# Designing a nanobody against mycothiol acetyltransferase

The target is a bacterial mycothiol acetyltransferase, possibly one domain of the full protein. The site spans helices, strands and loops, mixing aromatic side chains with charged ones.

Target sequence: MDIRIKPMESDAEIRGKAYVHWKAWQETYPGLVDQAYLEELTLEKCTDIAFRWPDHILVAKDGEKVVGFVGYGPSWDETLPETGEIYAIYILEAYYGRRVGYALMSAAAQRLSRYEKIAVWVLEGNRRAIGFYRRYGFLPDGTRKQITLGTVNTEIRMILSEKPQSDFDDVREEN

Starting nanobody (VHH), the binder: DVQLQASGGGSVQAGGSLRLSCVASQNVSDFYRIGWYRQVPGSQRERVALISYGIPSYAGSVEGRFTISRDNAKNSIYLQMNNLKPEDSAVYYCRAANSDDYWGQGTQVTVSS

Modelled complex:
Amino acid sequence: MDIRIKPMESDAEIRGKAYVHWKAWQETYPGLVDQAYLEELTLEKCTDIAFRWPDHILVAKDGEKVVGFVGYGPSWDETLPETGEIYAIYILEAYYGRRVGYALMSAAAQRLSRYEKIAVWVLEGNRRAIGFYRRYGFLPDGTRKQITLGTVNTEIRMILSEKPQSDFDDVREEN
Amino acid sequence: DVQLQASGGGSVQAGGSLRLSCVASQNVSDFYRIGWYRQVPGSQRERVALISYGIPSYAGSVEGRFTISRDNAKNSIYLQMNNLKPEDSAVYYCRAANSDDYWGQGTQVTVSS
């Protein structure tokens, strides 16, 4: 498997990211997010989102197939000075355990290198994502918020204060 | 340079409604994040509503009462605030981001009991 991480650029990559966005939500959030809300997030909506806001997205590709993506930028938490944020990271389930998540995160962290810290918000019931973030080096800082995705959900904030350095072309994801 | 102009604040009795507007100098669809914050003097700003890559979310304290939206034709971001409580009194600021990060000037909301 030869996974390449790059900025999202071509129409094919944008459509691939849209598919990952839609599919990963359908794979991840049953039982965690309101079912009606999940059904309203159609592939068509994900495609519109991907074409409308293509910037600050890295894609993971297996050959020409987009198998994952990460969105990143500055933190919007005013209590976190000098902090970047991972807005979203998703990988097709068939690609779990193949270092794709670690490679995406490492590439996003390099794009966020001007920040002292990186934050992520994660649904408290999403044990797989929390485990992934913890293995990468994120730690909960005790902060919680409620968000509404159809119904009320709780997110926890996790902070990466010391970024791993990667010299590898691939990085093993531990899940 | 992007400019955000917030308006729609005012005084209202508890239980009432207000609609805040934020007019952008460029197409609001160019921003991957848009949101509303509020600040009471002596406190840090609190994020109350966010649209991130088209997906809205809300702080728990305003859940079910506030709705963020946008109108691309008017280059506007809205915050519909229903069932207002005295603790909602604050200066409300809109925020938008593309490669850069922009804030509106704020609009005062005062809710009397």

Numbering runs sequentially along each chain and follows no antibody scheme. All structures and outcomes here are computed predictions, untested by experiment. Each variant is built on and compared with the working design, the best one so far, and every change is in the binder.

## The three CDR loops

Does the CDR1 variant S29D retain, exceed or fall short of the starting design's binding?

Result: It is predicted to roughly retain it. Like Ser29, Asp29 makes a backbone hydrogen bond to target Trp53, and it also rests against target Arg52. The added contact brings no clear benefit, so Ser29 stays.

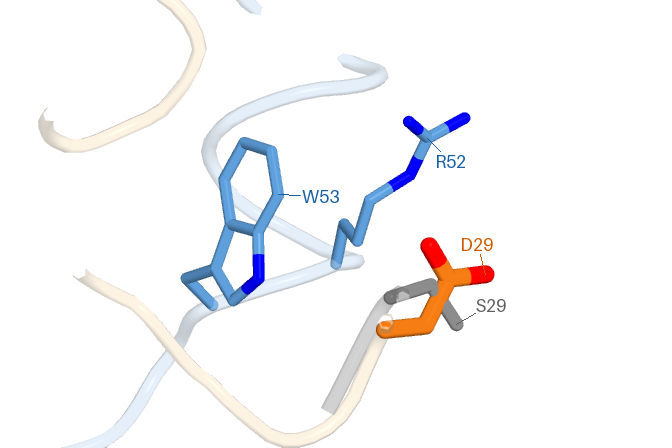
S29D beside target Arg52 and Trp53, with the old side chain gray, the new one orange and target residues blue. Each close-up shows one of several predicted models, with close polar atoms joined by dashes; a bond that most other predictions lack is treated as absent in the text.

Would the CDR3 variant N98R outcompete the working design for the target?

Result: Yes, the model suggests it would. Both asparagine and arginine only graze target His56, so local contacts do not explain the gain. Elsewhere, binder Ile55 picks up target Ile147 and Leu149, while binder Tyr53 leaves target Tyr87 and binder Arg70 leaves target Trp53. N98R joins the working design.

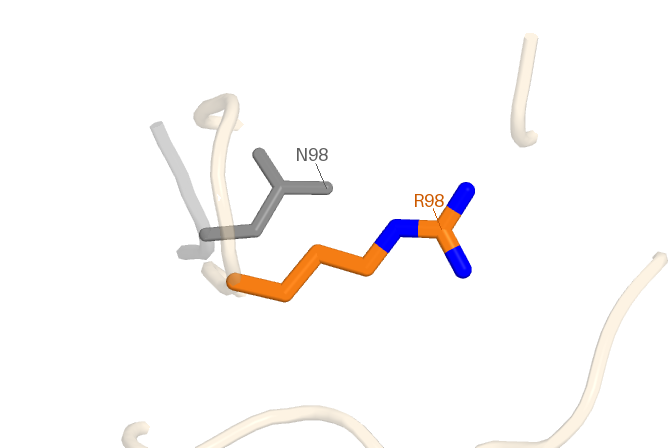
N98R, with no target residue near enough to be drawn.

What happens to binding with I55F in CDR2?

Result: Predicted binding gets much weaker. Ile55 nestles against target Ile147 and Leu149, whereas the phenylalanine variant has no reliable placement. A rigid ring may fit this hydrophobic patch less well than a compact, branched side chain.

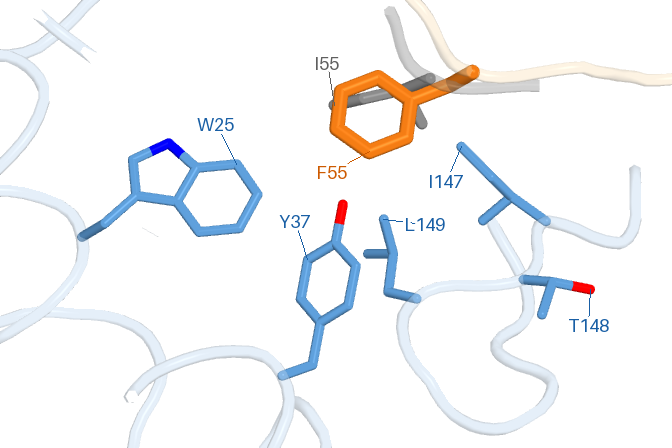
I55F among target Trp25, Ile147 and Leu149.

Is the CDR2 variant Y53R expected to keep, gain or lose binding?

Result: It is likely to lose a great deal. Binder Tyr53 lies against target Trp53, and with arginine the model cannot settle on a complex. A flexible, charged side chain is probably a poor substitute for the ring here.

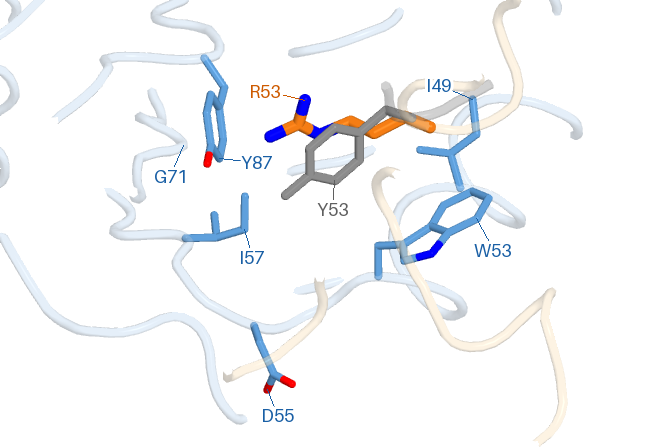
Y53R near target Ile49, Trp53, Asp55 and Tyr87.

Does R95L in CDR3 leave binding unchanged?

Result: No, predicted binding falls sharply. Arg95 leans on target Trp76 and forms a salt bridge with target Glu78. Leucine offers a hydrophobic surface but no charge, which may be why the variant docks unconvincingly.

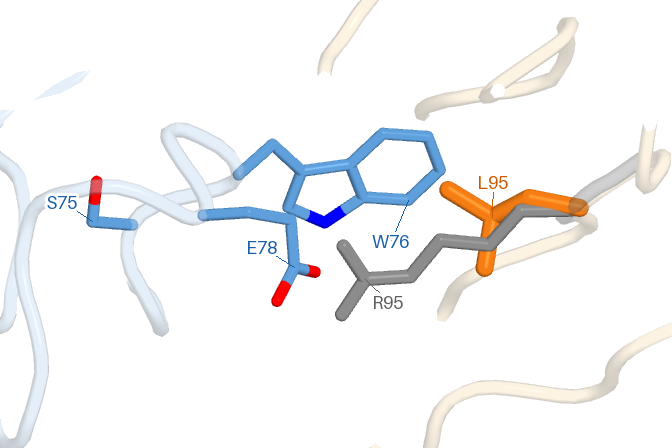
R95L laid onto the earlier design's pose, near target Trp76 and Glu78.

Should S57R in CDR2, together with R98H in CDR3, be avoided?

Result: Yes, modelled binding drops steeply. Ser57 fits against target Lys145 and Ile147, and Arg98 skims target His56; the variant's position is uncertain. Arg57 could crowd the strand or repel the lysine, but His98 also removes an earlier helpful change, so either may be responsible.

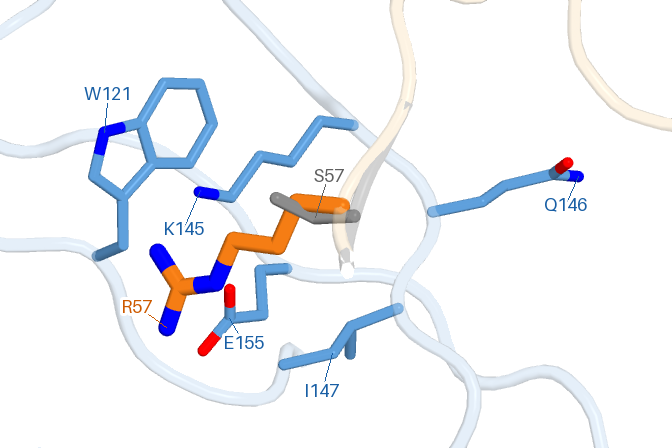
S57R laid onto the earlier design's pose, near target Lys145, Gln146 and Ile147.

## The surface around target Trp53

Does the variant with Y32W in CDR1 and D101V in CDR3 retain, exceed or fall short of the working design's binding?

Result: It is predicted to fall far short. Tyr32 contacts target Trp53 and Tyr87, while Asp101 only brushes target Trp76. No dependable complex emerges, and this variant alone cannot separate the larger ring from the lost charge.

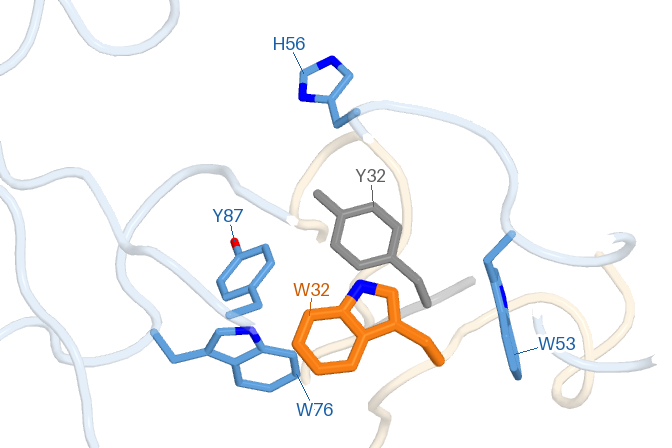
Y32W near target Trp53, His56, Trp76 and Tyr87.

Would Y32W in CDR1, paired with G54E in CDR2, outcompete the working design?

Result: Yes, plausibly it would, according to the model. Trp32 keeps both of tyrosine's aromatic partners. Gly54 hardly reaches target Trp53, but Glu54 packs against it and forms a salt bridge with target Arg52, despite the like charge of target Asp48 nearby. Binder Pro56 gains a backbone hydrogen bond with target Thr148, and binder Gln44 and Arg45 meet target Thr79 and Glu78, respectively.

Both changes are carried forward, with their shares of the gain unknown. Since Trp32 can be accommodated, D101V becomes the likelier cause of the previous loss, unless Glu54 is compensating.

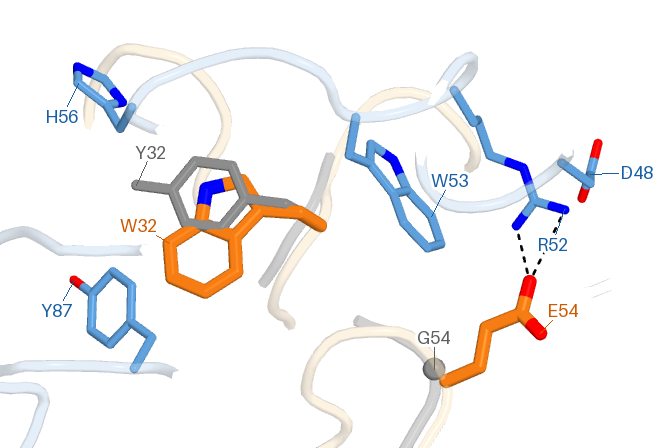
Y32W and G54E with target Asp48, Arg52, Trp53 and Tyr87.

What happens to binding with I55M in CDR2?

Result: Predicted binding gets weaker. Ile55 now touches target Trp25, Ile147 and Leu149, and methionine keeps only Trp25. Binder Ser57 also loses target Lys145, and binder Glu63 loses target Gln146. Taken with I55F, this suggests that the patch selects for shape as well as hydrophobicity.

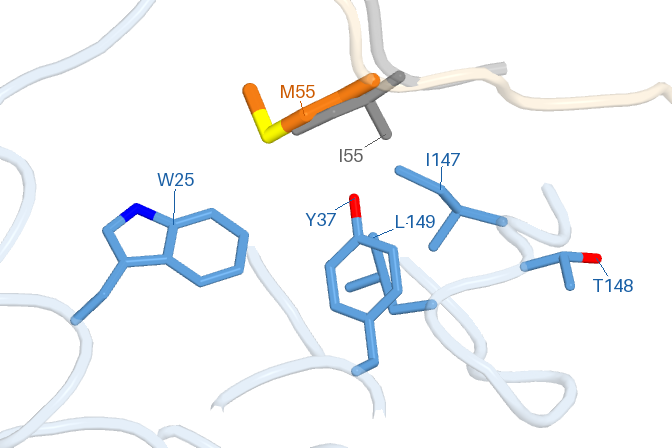
I55M among target Trp25, Ile147 and Leu149.

Is the CDR1 variant D30Y expected to keep, gain or lose binding?

Result: It is likely to gain. Asp30 makes only glancing contact with target Trp53, whereas Tyr30 has a backbone hydrogen bond to it. Binder Arg98 now packs against that tryptophan and hydrogen-bonds to the backbone of target Arg52, while binder Gln44 bonds to the backbone of target Glu78. The benefit may come from repositioning, since the new ring shows no packing of its own. D30Y is kept.

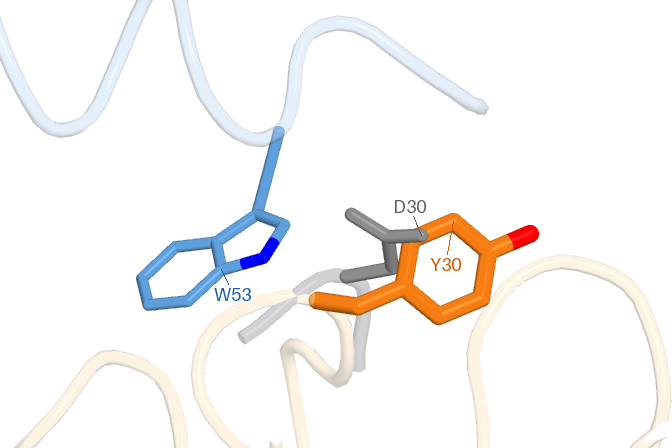
D30Y beside target Trp53.

Does Y53D in CDR2 leave binding unchanged?

Result: No, computed binding goes down heavily. The ring of binder Tyr53 no longer covers target Trp53, and the variant finds no trustworthy position. Both charges have now fared badly here, which points to a need for a large, uncharged side chain.

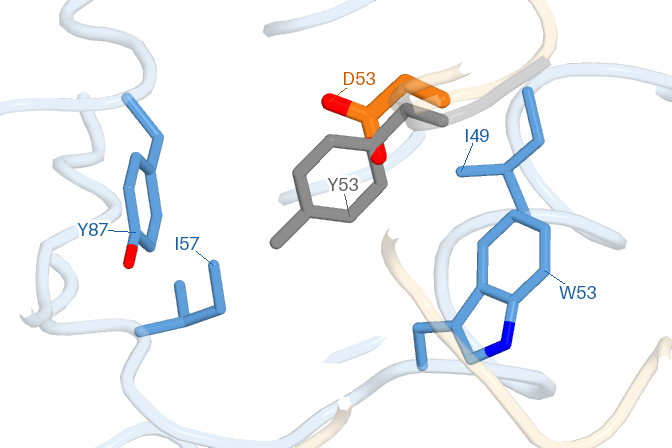
Y53D laid onto the earlier design's pose, near target Ile49, Trp53, Ile57 and Tyr87.

Should Y30L in CDR1, together with Y53F in CDR2, be avoided?

Result: Yes, predicted binding drops a long way. Leu30 keeps the backbone bond to target Trp53, and Phe53 keeps its packing there while adding target Tyr87. However, the Arg98 and Gln44 contacts that arrived with D30Y disappear. This may reflect losing Tyr30, but the missing hydroxyl at binder position 53 could matter too.

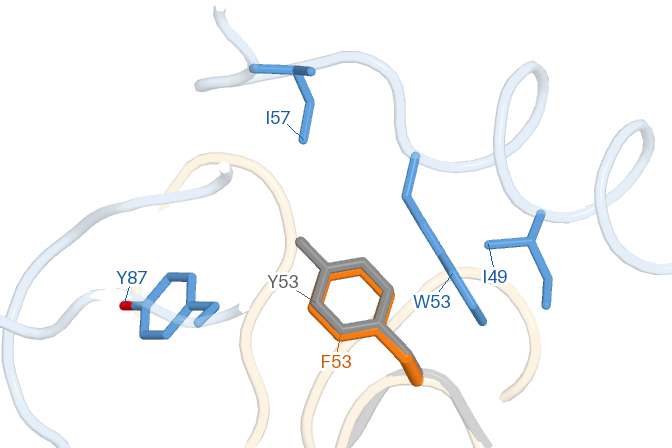
Y53F near target Ile49, Trp53, Ile57 and Tyr87.

## The target's Trp76 loop and Gln146 strand

Does the CDR2 variant with L50F and S57A retain, exceed or fall short of the working design's binding?

Result: It falls far short in the prediction. Leu50 sits against target Trp76, and Ser57 against target Lys145 and Ile147. The variant cannot be placed with confidence. Phenylalanine may be too bulky, or serine's hydroxyl may be missed.

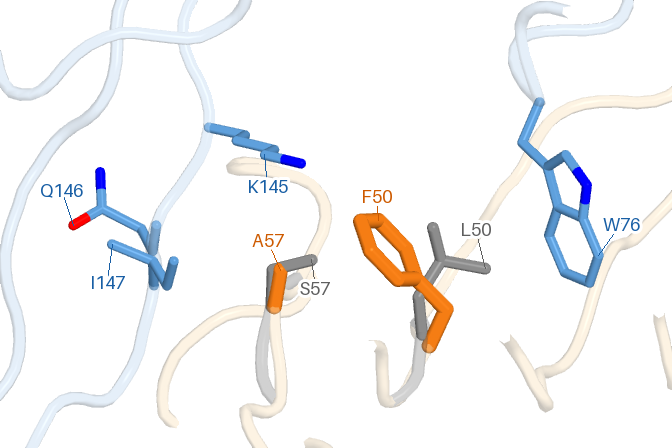
L50F and S57A laid onto the earlier design's pose, near target Trp76, Lys145 and Ile147.

Would R33V in CDR1, paired with S57R in CDR2, outcompete the working design?

Result: No, it is predicted to lose by a wide margin. Arg33 packs against target Trp76 and Tyr87 and forms a salt bridge with target Glu85, a bond valine cannot make. Arginine again replaces the small serine beside target Lys145 and Ile147. No credible complex forms in the model, and either change could account for that.

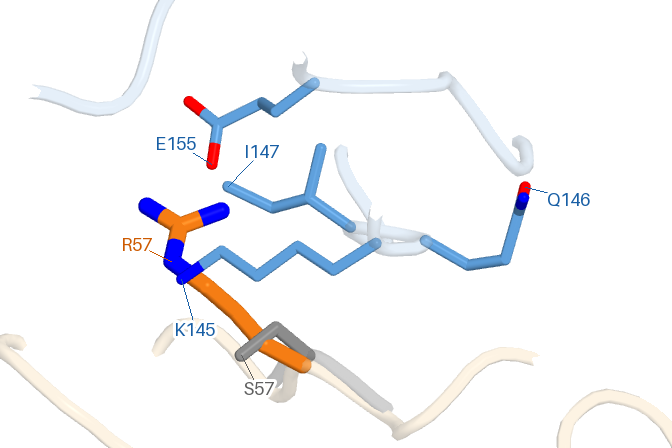
S57R laid onto the earlier design's pose, near target Lys145, Ile147 and Glu155.

What happens to binding with Y30S in CDR1 and Y58P in CDR2?

Result: Modelled binding gets much weaker. Tyr30 and Tyr58 make backbone hydrogen bonds with target Trp53 and Gln146, respectively, and the variant's placement is unresolved. Proline lacks an amide hydrogen and restricts the backbone, so it could disrupt strand pairing, although losing Tyr30 may also contribute.

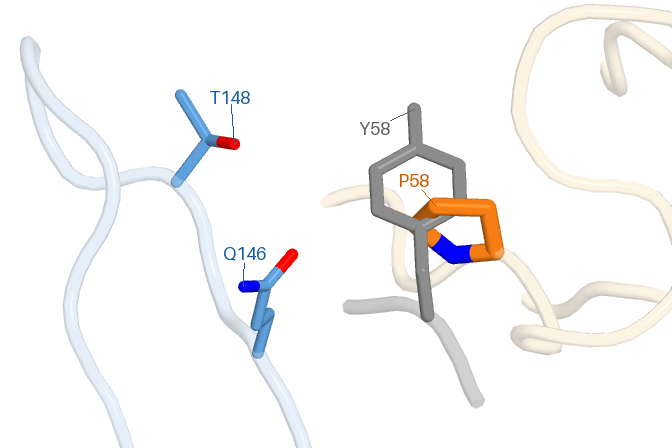
Y58P beside target Gln146 and Thr148.

Is the variant with I34E in CDR1 and Y58D in CDR2 expected to keep, gain or lose binding?

Result: It is likely to lose heavily. Ile34 scarcely touches target Trp76, and Tyr58 pairs with the backbone of target Gln146; the variant yields no clear binding arrangement. Aspartate could in principle keep that bond, so contacts alone do not explain the loss. Either new charge might unsettle the binder's own structure.

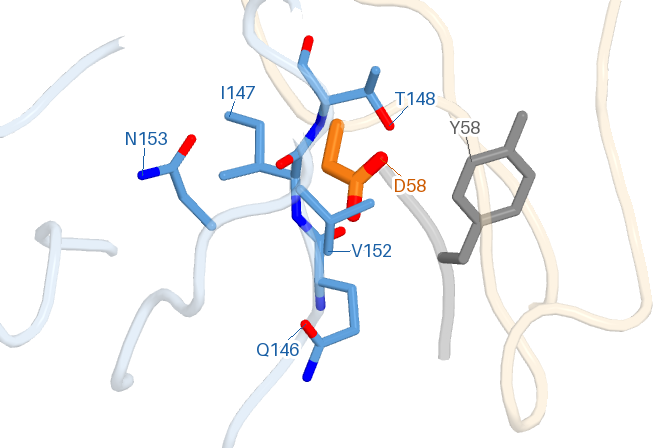
Y58D laid onto the earlier design's pose, near target Gln146, Ile147 and Thr148.

Do L50M in CDR2 and A96V in CDR3 leave binding unchanged?

Result: No, predicted binding goes up. Met50 packs against target Trp76 as leucine does, and Val96, like alanine, is only in marginal contact with it. The new contacts come from binder framework Arg47, which now lies against Trp76 and hydrogen-bonds to its backbone. Flexible methionine may make room for this, or valine may adjust the binder's internal packing. Both changes are kept.

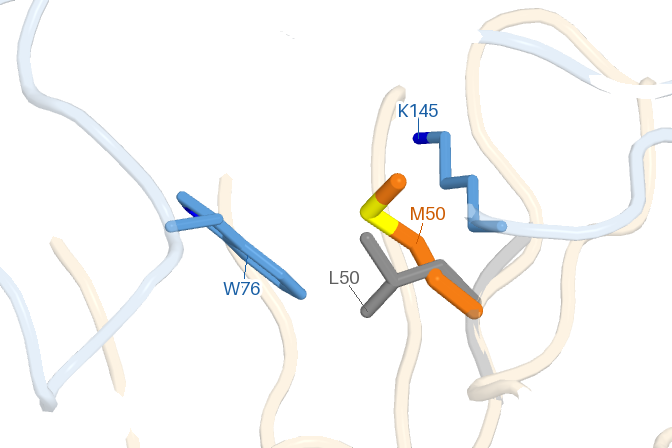
L50M near target Trp76 and Lys145.

## What this target wants from a binder

The best design carries D30Y, Y32W, L50M, G54E, A96V and N98R. It is predicted to bind far better than the start, with a confidently modelled interface.

Final sequence: DVQLQASGGGSVQAGGSLRLSCVASQNVSYFWRIGWYRQVPGSQRERVAMISYEIPSYAGSVEGRFTISRDNAKNSIYLQMNNLKPEDSAVYYCRVARSDDYWGQGTQVTVSS

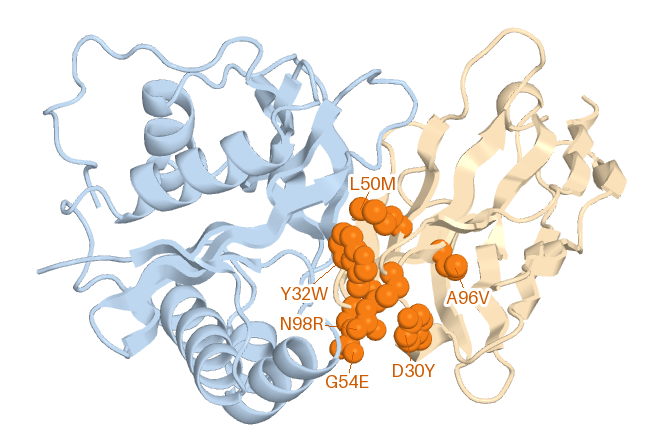
The final complex, with the target pale blue, the binder pale orange and side chains that differ from the start as orange spheres.

Around target Trp53, the predictions favor aromatic binder residues: Tyr30, Trp32 and Tyr53. Complementary charges border them, with binder Glu54 pairing with target Arg52 and, in the final complex, binder Arg98 pairing with target Asp55.

Around target Trp76, they favor arginines that both pack against the tryptophan and reach an acid. Binder Arg33, Arg47 and Arg95 pair with target Glu85, Asp77 and Glu78, respectively, though only Arg95 is probed by a single change. Binder Met50 and framework Tyr37 add further packing.

Along the target strand from Lys145 to Thr148, the predictions favor branched Ile55, small Ser57 and backbone pairing through Pro56 and Tyr58 of the binder.

They disfavor a charge at binder position 53, phenylalanine or methionine at 55, and leucine at 95. Replacing binder Tyr30, Arg33, Ile34, Ser57, Tyr58 or Asp101 also looks risky, but that evidence comes only from paired changes.